Nanobody mutations against an XRE-family regulator

The target is a Lactococcus lactis transcriptional regulator with an XRE-family HTH domain.

Target sequence: MSNDKFYYRLKMLCDNAGKSINEVEKELNYPRNALHNYKEGRTPSGLRLVELSEFFSVSPEYLLGLTDTKIKVKSNNSTELQRIINRIRIDVRELEKYLK

Starting nanobody binder, numbered sequentially along the chain: QVQLVESGGGLVQAGGSLRLSCAASGIISDIMKMGWYRQAPGKERELVAGIGLLFGTTYYADSVKGRFTISRDNAKNTVYLQMNSLKPEDTAVYYCAAYKYGSNIPGYWGQGTQVTVSS

The two are predicted to dock like this:
């Protein structure tokens, strides 16, 4: 299943950061055109999605165009990083089911 | 509500190494990634390296790839920048930065630490 919204959202995030797609590829040490090729409508792998989520400080859902709202993960102070990591893993698995 | 304190700057000869540290305190759960920027005299502040706090995704400016390594100690809420094979053009004030969720503009900055590389 194609996801045309992913590339448009990716491009917008790059523009907002003042960076080209190529600059982001270099910074993340991705092969040339690894991100540019998403303009064909391909969906990213789960790993690629979480790496970009961290790089741009946005949720995987936002990257995929499933929401217009960047998700702020509410903290409750104990082991919060581990809880956040687990939540993102679950969200990626759920999104991958949606994308298949 | 996040404070960033850098350390480890100094004077070093070309080809040498330095290790910068940035300790974060306060409401750490508000930040998603941390990184290093640098500013040489007469130049704009530029990205050096960054690391995600959740998955450890690292990214680097092209000018430092292969020479600098960013890492994190989760237990100490500290990120490190190992700088090897230093060149005179690496001379700058190095700033630690942290990003809130939903922003690709740093929300928090350290005071900066001077790195000077002599030839």
């Amino acid at each position: 299943m194609s996801n045309d919204k992913f590339y448009y959202r990716l491009k917008m995030l790059c523009d907002n950061a003042g960076k080209s797609i190529n600059e982001v590829e270099k910074e993340l040490n991705y092969p040339r055109n690894a991100l540019h090729n998403y303009k064909e409508g391909r969906t990213p792998s789960g790993l690629r999605l979480v790496e970009l989520s961290e790089f741009f400080s946005v949720s995987p859902e936002y990257l995929l165009g499933l929401t217009d709202t960047k998700i702020k993960v509410k903290s409750n102070n104990s082991t919060e990083l581990q809880r956040i990591i687990n939540r993102i893993r679950i969200d990626v698995r759920e999104l991958e089911k949606y994308l298949k | 509500q996040v404070q960033l304190v850098e350390s480890g700057g100094g004077l070093v000869q070309a080809g040498g190494s330095l290790r910068l540290s940035c300790a974060a305190s306060g409401i750490i759960s508000d930040i998603m990634k941390m990184g290093w920027y640098r500013q040489a005299p007469g130049k704009e502040r530029e990205l050096v390296a960054g690391i995600g706090l959740l998955f450890g995704t690292t990214y680097y400016a092209d000018s430092v790839k292969g020479r600098f390594t960013i890492s994190r100690d989760n237990a100490k809420n500290t990120v490190y920048l190992q700088m090897n094979s230093l060149k005179p053009e690496d001379t700058a004030v190095y700033y630690c930065a942290a990003y809130k969720y939903g922003s690709n503009i740093p929300g928090y900055w350290g005071q900066g630490t001077q790195v000077t590389v002599s030839s």

All structures and effects on binding described here come from computation, not experiment.

For binding to the target, is the T57Y + G102Y candidate an upgrade or a downgrade from the start? Prediction: a downgrade. In the binder's CDR2, T57 lies against target E51 and E54 and hydrogen-bonds to E54, while in CDR3, G102 pairs backbone to backbone with target S57. The candidate has no reliable pose. Either large ring might crowd these close contacts.

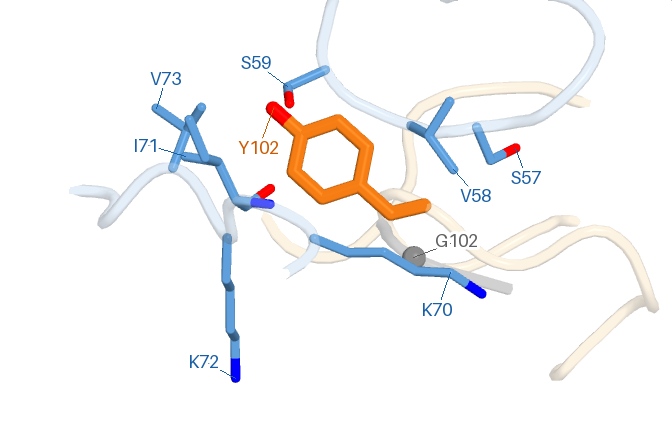
G102Y overlaid on the earlier pose near target S57 and I71, with the old side chain gray, the new one orange and target residues blue. Each close-up shows one of several predicted models, with close polar atoms joined by dashes; some don't hold up in repeat predictions, and the text doesn't count them.

For the L54G candidate, in which direction does binding change? Prediction: upward, so L54G is carried forward. The binder's CDR2 leucine touches target I85 and I88. Glycine gives that up but keeps the backbone hydrogen bond to target E54. Binder F55 also loses contact with that glutamate, and binder S103 loses a hydrogen bond to target S57. These losses do not explain the gain, though glycine may let the loop settle with less strain.

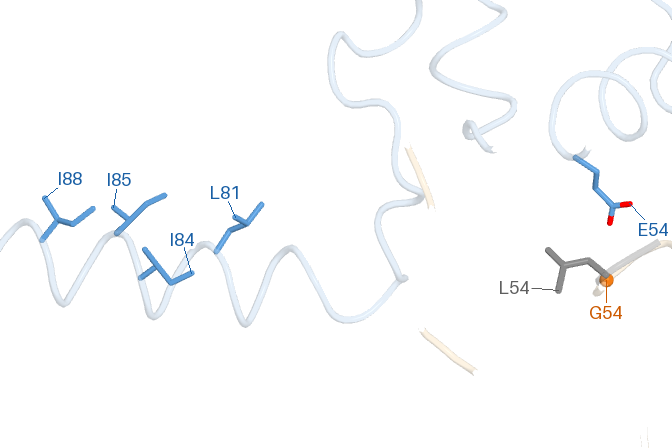
L54G with target E54, I85 and I88.

Is the M32N + Y101V candidate a stronger binder than the running best, or a weaker one? Prediction: much weaker. Binder M32, in CDR1, rests against target S53, E54 and S57, and binder Y101, in CDR3, against target I71. No dependable pose emerges. Both replacements are shorter and may leave these surfaces uncovered.

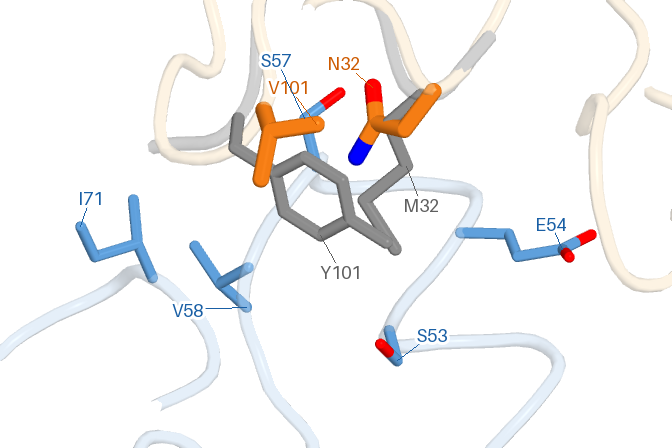
M32N + Y101V overlaid on the earlier pose near target E54, S57 and I71.

Is binding lower or higher after Y59D + S103E? Prediction: far lower. The binder's CDR2 ring at 59 covers target E27, L28 and F55, whereas S103 in CDR3 only grazes target F56 and S57. The new pose is uncertain, but aspartate would put a negative charge beside a glutamate and two hydrophobic residues, a plausible mismatch. S103E may contribute too.

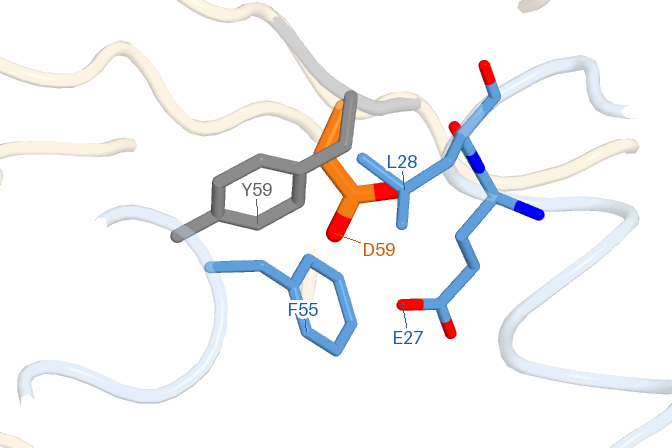
Y59D overlaid on the earlier pose near target E27, L28 and F55.

Which direction does binding move with S103A? Prediction: sharply downward. Binder S103 only brushes target F56 and S57, yet removing its hydroxyl leaves no trustworthy pose. Such light contact cannot account for the loss. Perhaps the hydroxyl helps hold CDR3 in shape.

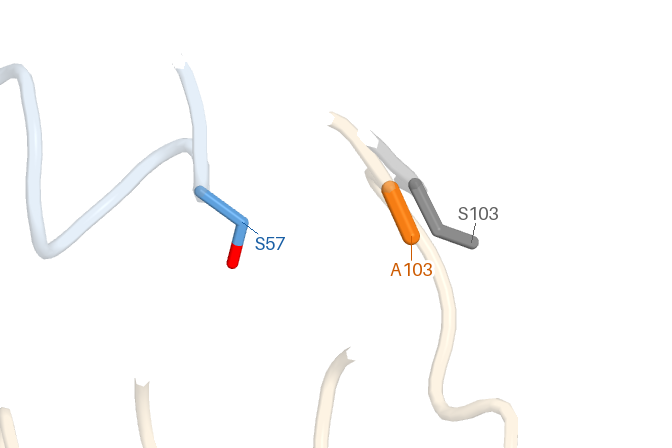
S103A overlaid on the earlier pose near target S57.

Is G56D an upgrade or a downgrade? Prediction: a large downgrade. Binder G56 belongs to the run of CDR2 residues whose backbone hydrogen-bonds to target E54. With aspartate, the binder cannot be placed with confidence. An acid here may repel the glutamate, or the turn may need glycine's flexibility.

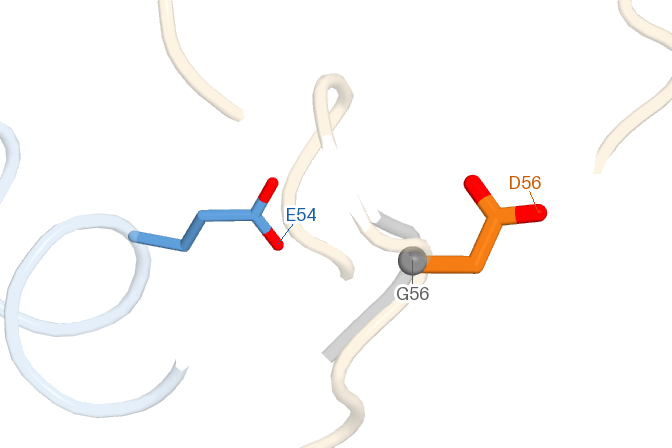
G56D overlaid on the earlier pose near target E54.

For Y59F + S103T, what is the direction of any change in binding? Prediction: downward. Phenylalanine keeps the binder's ring for target E27, L28 and F55 but drops its hydroxyl. Threonine keeps the hydroxyl near target F56 and S57 but adds a methyl group. The resulting pose is doubtful, and either conservative change could be responsible.

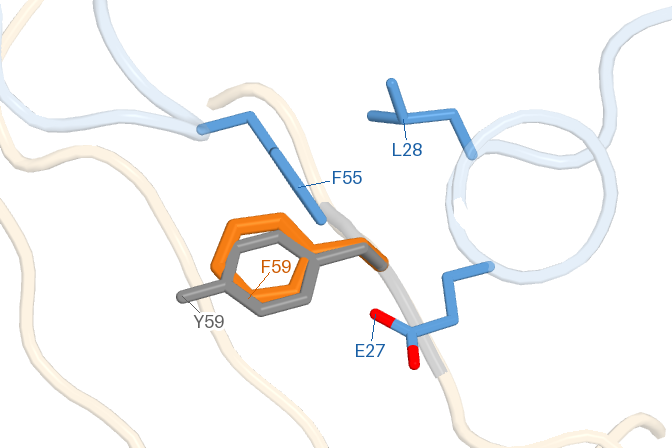
Y59F overlaid on the earlier pose near target E27, L28 and F55.

Which better describes L53N + G102N, a stronger binder or a weaker one? Prediction: a much weaker one. Binder L53, in CDR2, makes only glancing contact with target E54, and binder G102 holds the backbone pairing with target S57. No clear pose remains. Losing leucine might unsettle CDR2, or a side chain at 102 might disturb CDR3.

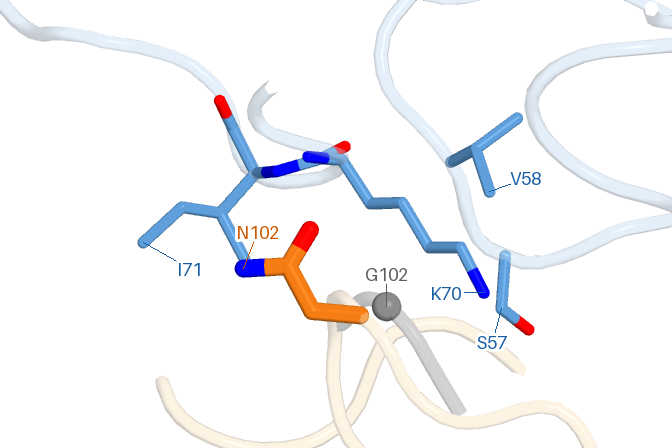
G102N overlaid on the earlier pose near target S57, V58 and I71.

Does K100G + I105T leave binding lower or higher? Prediction: neither; it is essentially the same, and the running best stays. Binder position 100 skims target S57 as either lysine or glycine, and 105 has no lasting target contact before or after. These CDR3 side chains appear to add little to the interface.

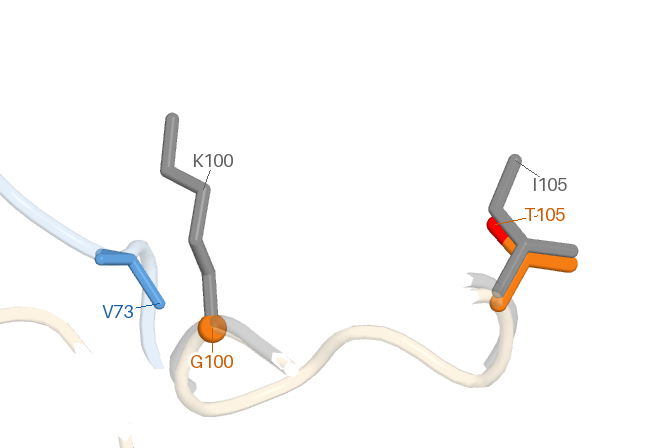
K100G + I105T near target V73, with the old binder overlaid on the new pose.

Which way does binding move with F55Y + Y59W? Prediction: upward, and both mutations join the running best. At binder position 55, tyrosine keeps the contacts with target L47 and V50 and the backbone hydrogen bond to target E54, and also reaches target R89. At 59, tryptophan still covers target E27, L28 and F55 and extends to target E54. Larger aromatics probably fill these partly hydrophobic surfaces better, although the two CDR2 mutations cannot be credited separately.

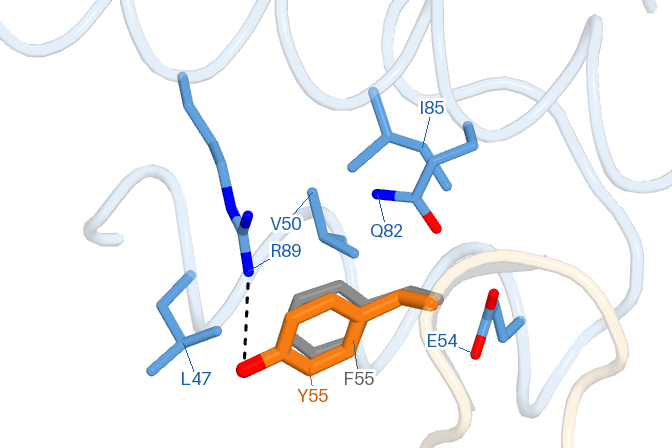
F55Y with target L47, V50 and R89, with the old binder overlaid on the new pose.

Is the Y99N + N104S candidate an upgrade or a downgrade? Prediction: an upgrade, and both are kept. Binder position 99 remains in faint contact with target S57. At 104, asparagine grazes target N16, A17 and F56, and serine only N16. The contacts offer no explanation; smaller residues may simply suit the shape of CDR3.

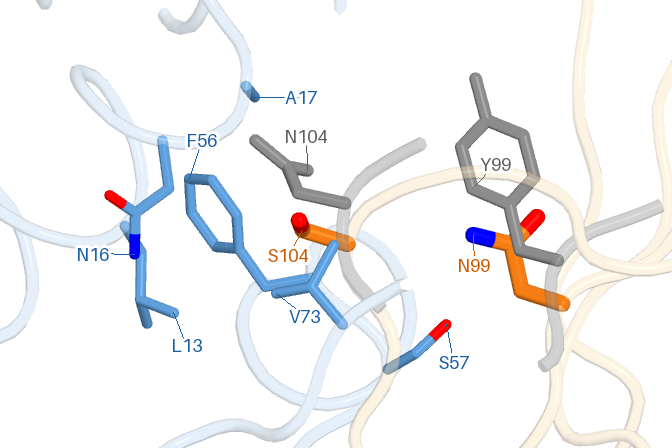
Y99N + N104S with target N16, A17, F56 and S57.

In which direction does Y55F + G102R shift binding? Prediction: steeply downward. Binder Y55 sits against target L47 and V50, and binder G102 pairs with the backbone of target S57. The candidate yields no convincing pose. Phenylalanine served at 55 in earlier designs, so the long, charged arginine is the likelier culprit, though it is not tested alone.

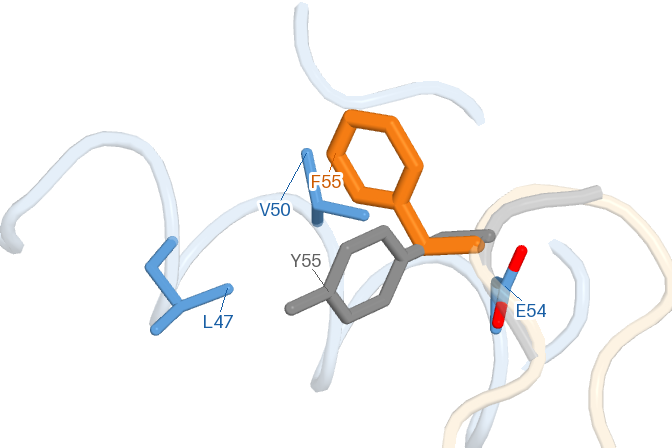
Y55F overlaid on the earlier pose near target L47, V50 and E54.

Does S29G + K33R + Y101N make a stronger or a weaker binder than the running best? Prediction: a stronger one, and all three carry forward. In the binder's CDR1, position 29 has no persistent target contact either way, and R33 keeps lysine's hydrogen bond to the backbone of target F55 while losing its packing there. Binder Y101 by now only brushes target S57, whereas N101 nestles against target I71 and K72 and hydrogen-bonds to the K72 backbone.

Nearby, binder M32 gains contact with target K72, binder S103 pairs with the target S57 backbone, and binder S104 meets target F56. A compact polar residue at 101 may let CDR3 lie closer, but the gain belongs to the trio.

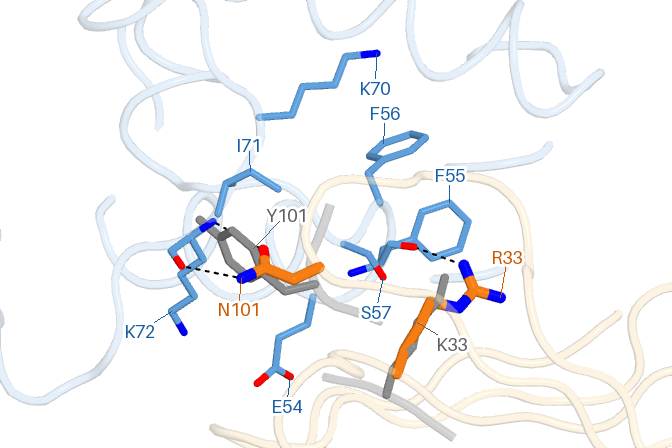
K33R + Y101N with target F55, I71 and K72.

Is binding lower or higher after W59Y + K100N + S104V? Prediction: much lower. Tyrosine at binder position 59 keeps target E27, L28 and F55 but loses target E54, and position 100 still only skims target S57. Valine at 104 adds target N16 and A17 to its contact with F56, and binder R33 gains packing against target F55. However, binder S103 loses its backbone pairing with target S57. The added packing seems not to repay the lost hydrogen bond and smaller ring.

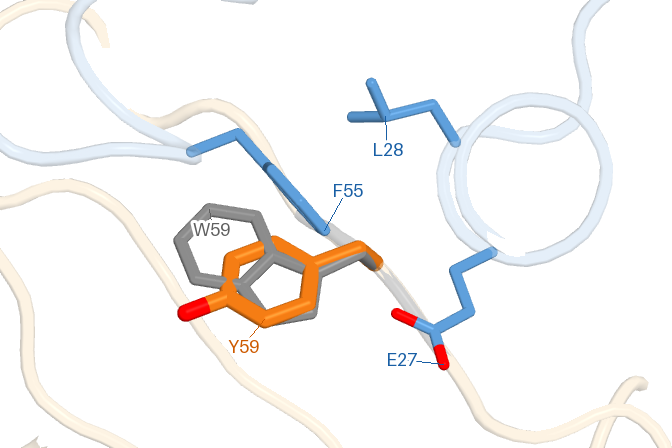
W59Y with target E27, L28 and F55, with the old binder overlaid on the new pose.

Which direction does binding take with Y55R + S104F? Prediction: far downward. Binder Y55 lies against target L47 and V50, and binder S104 against target F56. The candidate's placement is unreliable. Arginine would bring charge to a hydrophobic patch, and phenylalanine may be too bulky for serine's space.

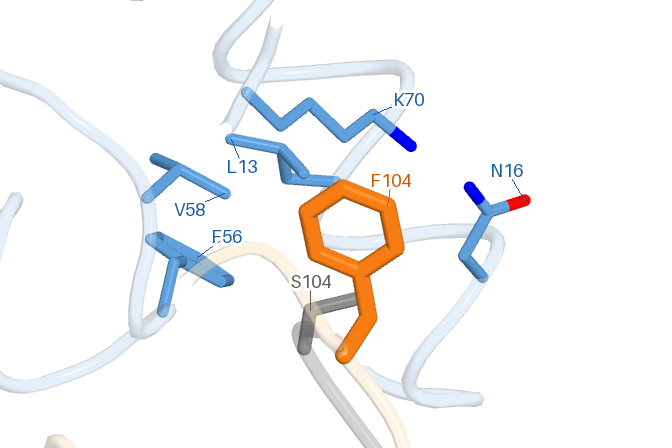
S104F overlaid on the earlier pose near target L13, N16 and F56.

Is G29D + N101Y + G102Y an upgrade or a downgrade? Prediction: a downgrade. Binder position 29 stays clear of the target. Y101 gives up the hold on target I71 and K72, only grazing target S57 and V73. Y102 keeps the backbone pairing with target S57 and adds contact with target V58, S59 and I71, so a ring can fit there. Binder M32 trades target K72 for S53, and binder S104 leaves target F56. Losing the K72 contacts may outweigh the new ones.

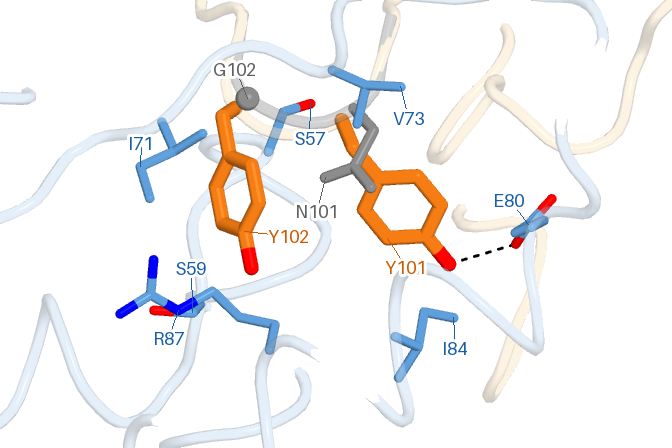
N101Y + G102Y with target S57, S59, I71 and V73, with the old binder overlaid on the new pose.

For G54K + S103R, which way does binding change? Prediction: strongly downward. Binder G54 hydrogen-bonds through its backbone to target E54, and binder S103 pairs with the backbone of target S57. No credible pose is found. Long, charged side chains may crowd positions where the backbone does the work.

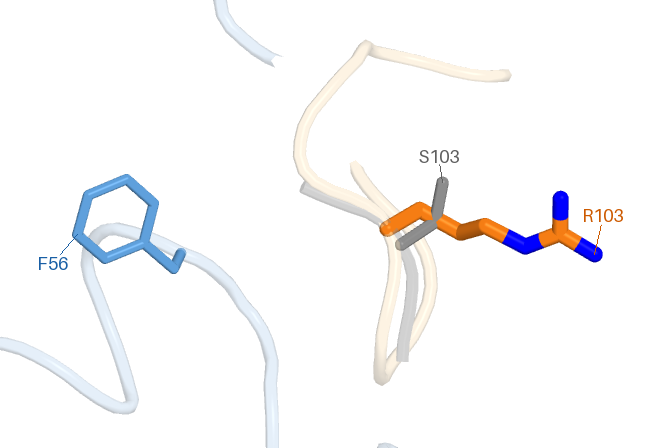
S103R overlaid on the earlier pose near target F56.

The overall best carries S29G + K33R + L54G + F55Y + Y59W + Y99N + Y101N + N104S. It has a confidently modelled interface and is predicted to bind far better than the start.

Final binder sequence: QVQLVESGGGLVQAGGSLRLSCAASGIIGDIMRMGWYRQAPGKERELVAGIGLGYGTTWYADSVKGRFTISRDNAKNTVYLQMNSLKPEDTAVYYCAANKNGSSIPGYWGQGTQVTVSS

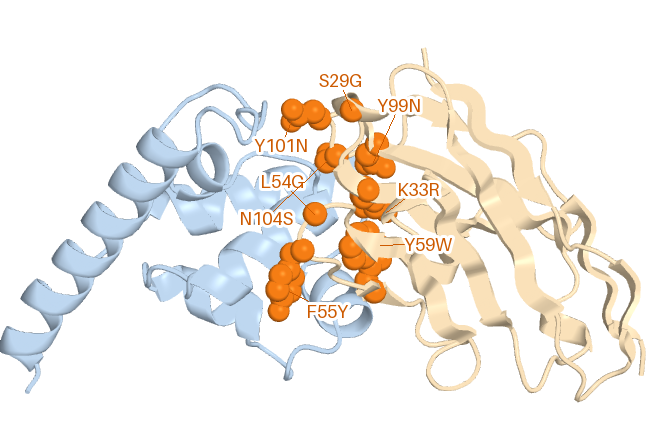
The final complex, with the target pale blue, the binder pale orange and side chains that differ from the start as orange spheres.

The predictions favor a binder that grips target E54 with the CDR2 backbone at 54 to 57, using glycine at 54 and 56 and threonine at 57. They favor aromatics alongside: binder Y55 against target L47 and V50, and binder W59 over target E27, L28, E54 and F55. Binder R33 hydrogen-bonds to the backbone of target F55, and the binder's framework residues Y60 and K65 to the backbones of target E27 and K26, respectively.

In CDR3, the predictions favor small residues: N101 for target I71 and K72, G102 and S103 for the target S57 backbone, and S104 beside target F56. Binder M32 supports this region by touching target S57 and K72.

The clearest things to avoid are aspartate at binder position 56 and alanine at 103, each predicted to be very costly alone. Charge at 54, 55 or 59, any replacement of G102 or S103, and hydrophobic bulk at 104 also accompany predicted losses, though mostly in combinations that leave the individual cause open.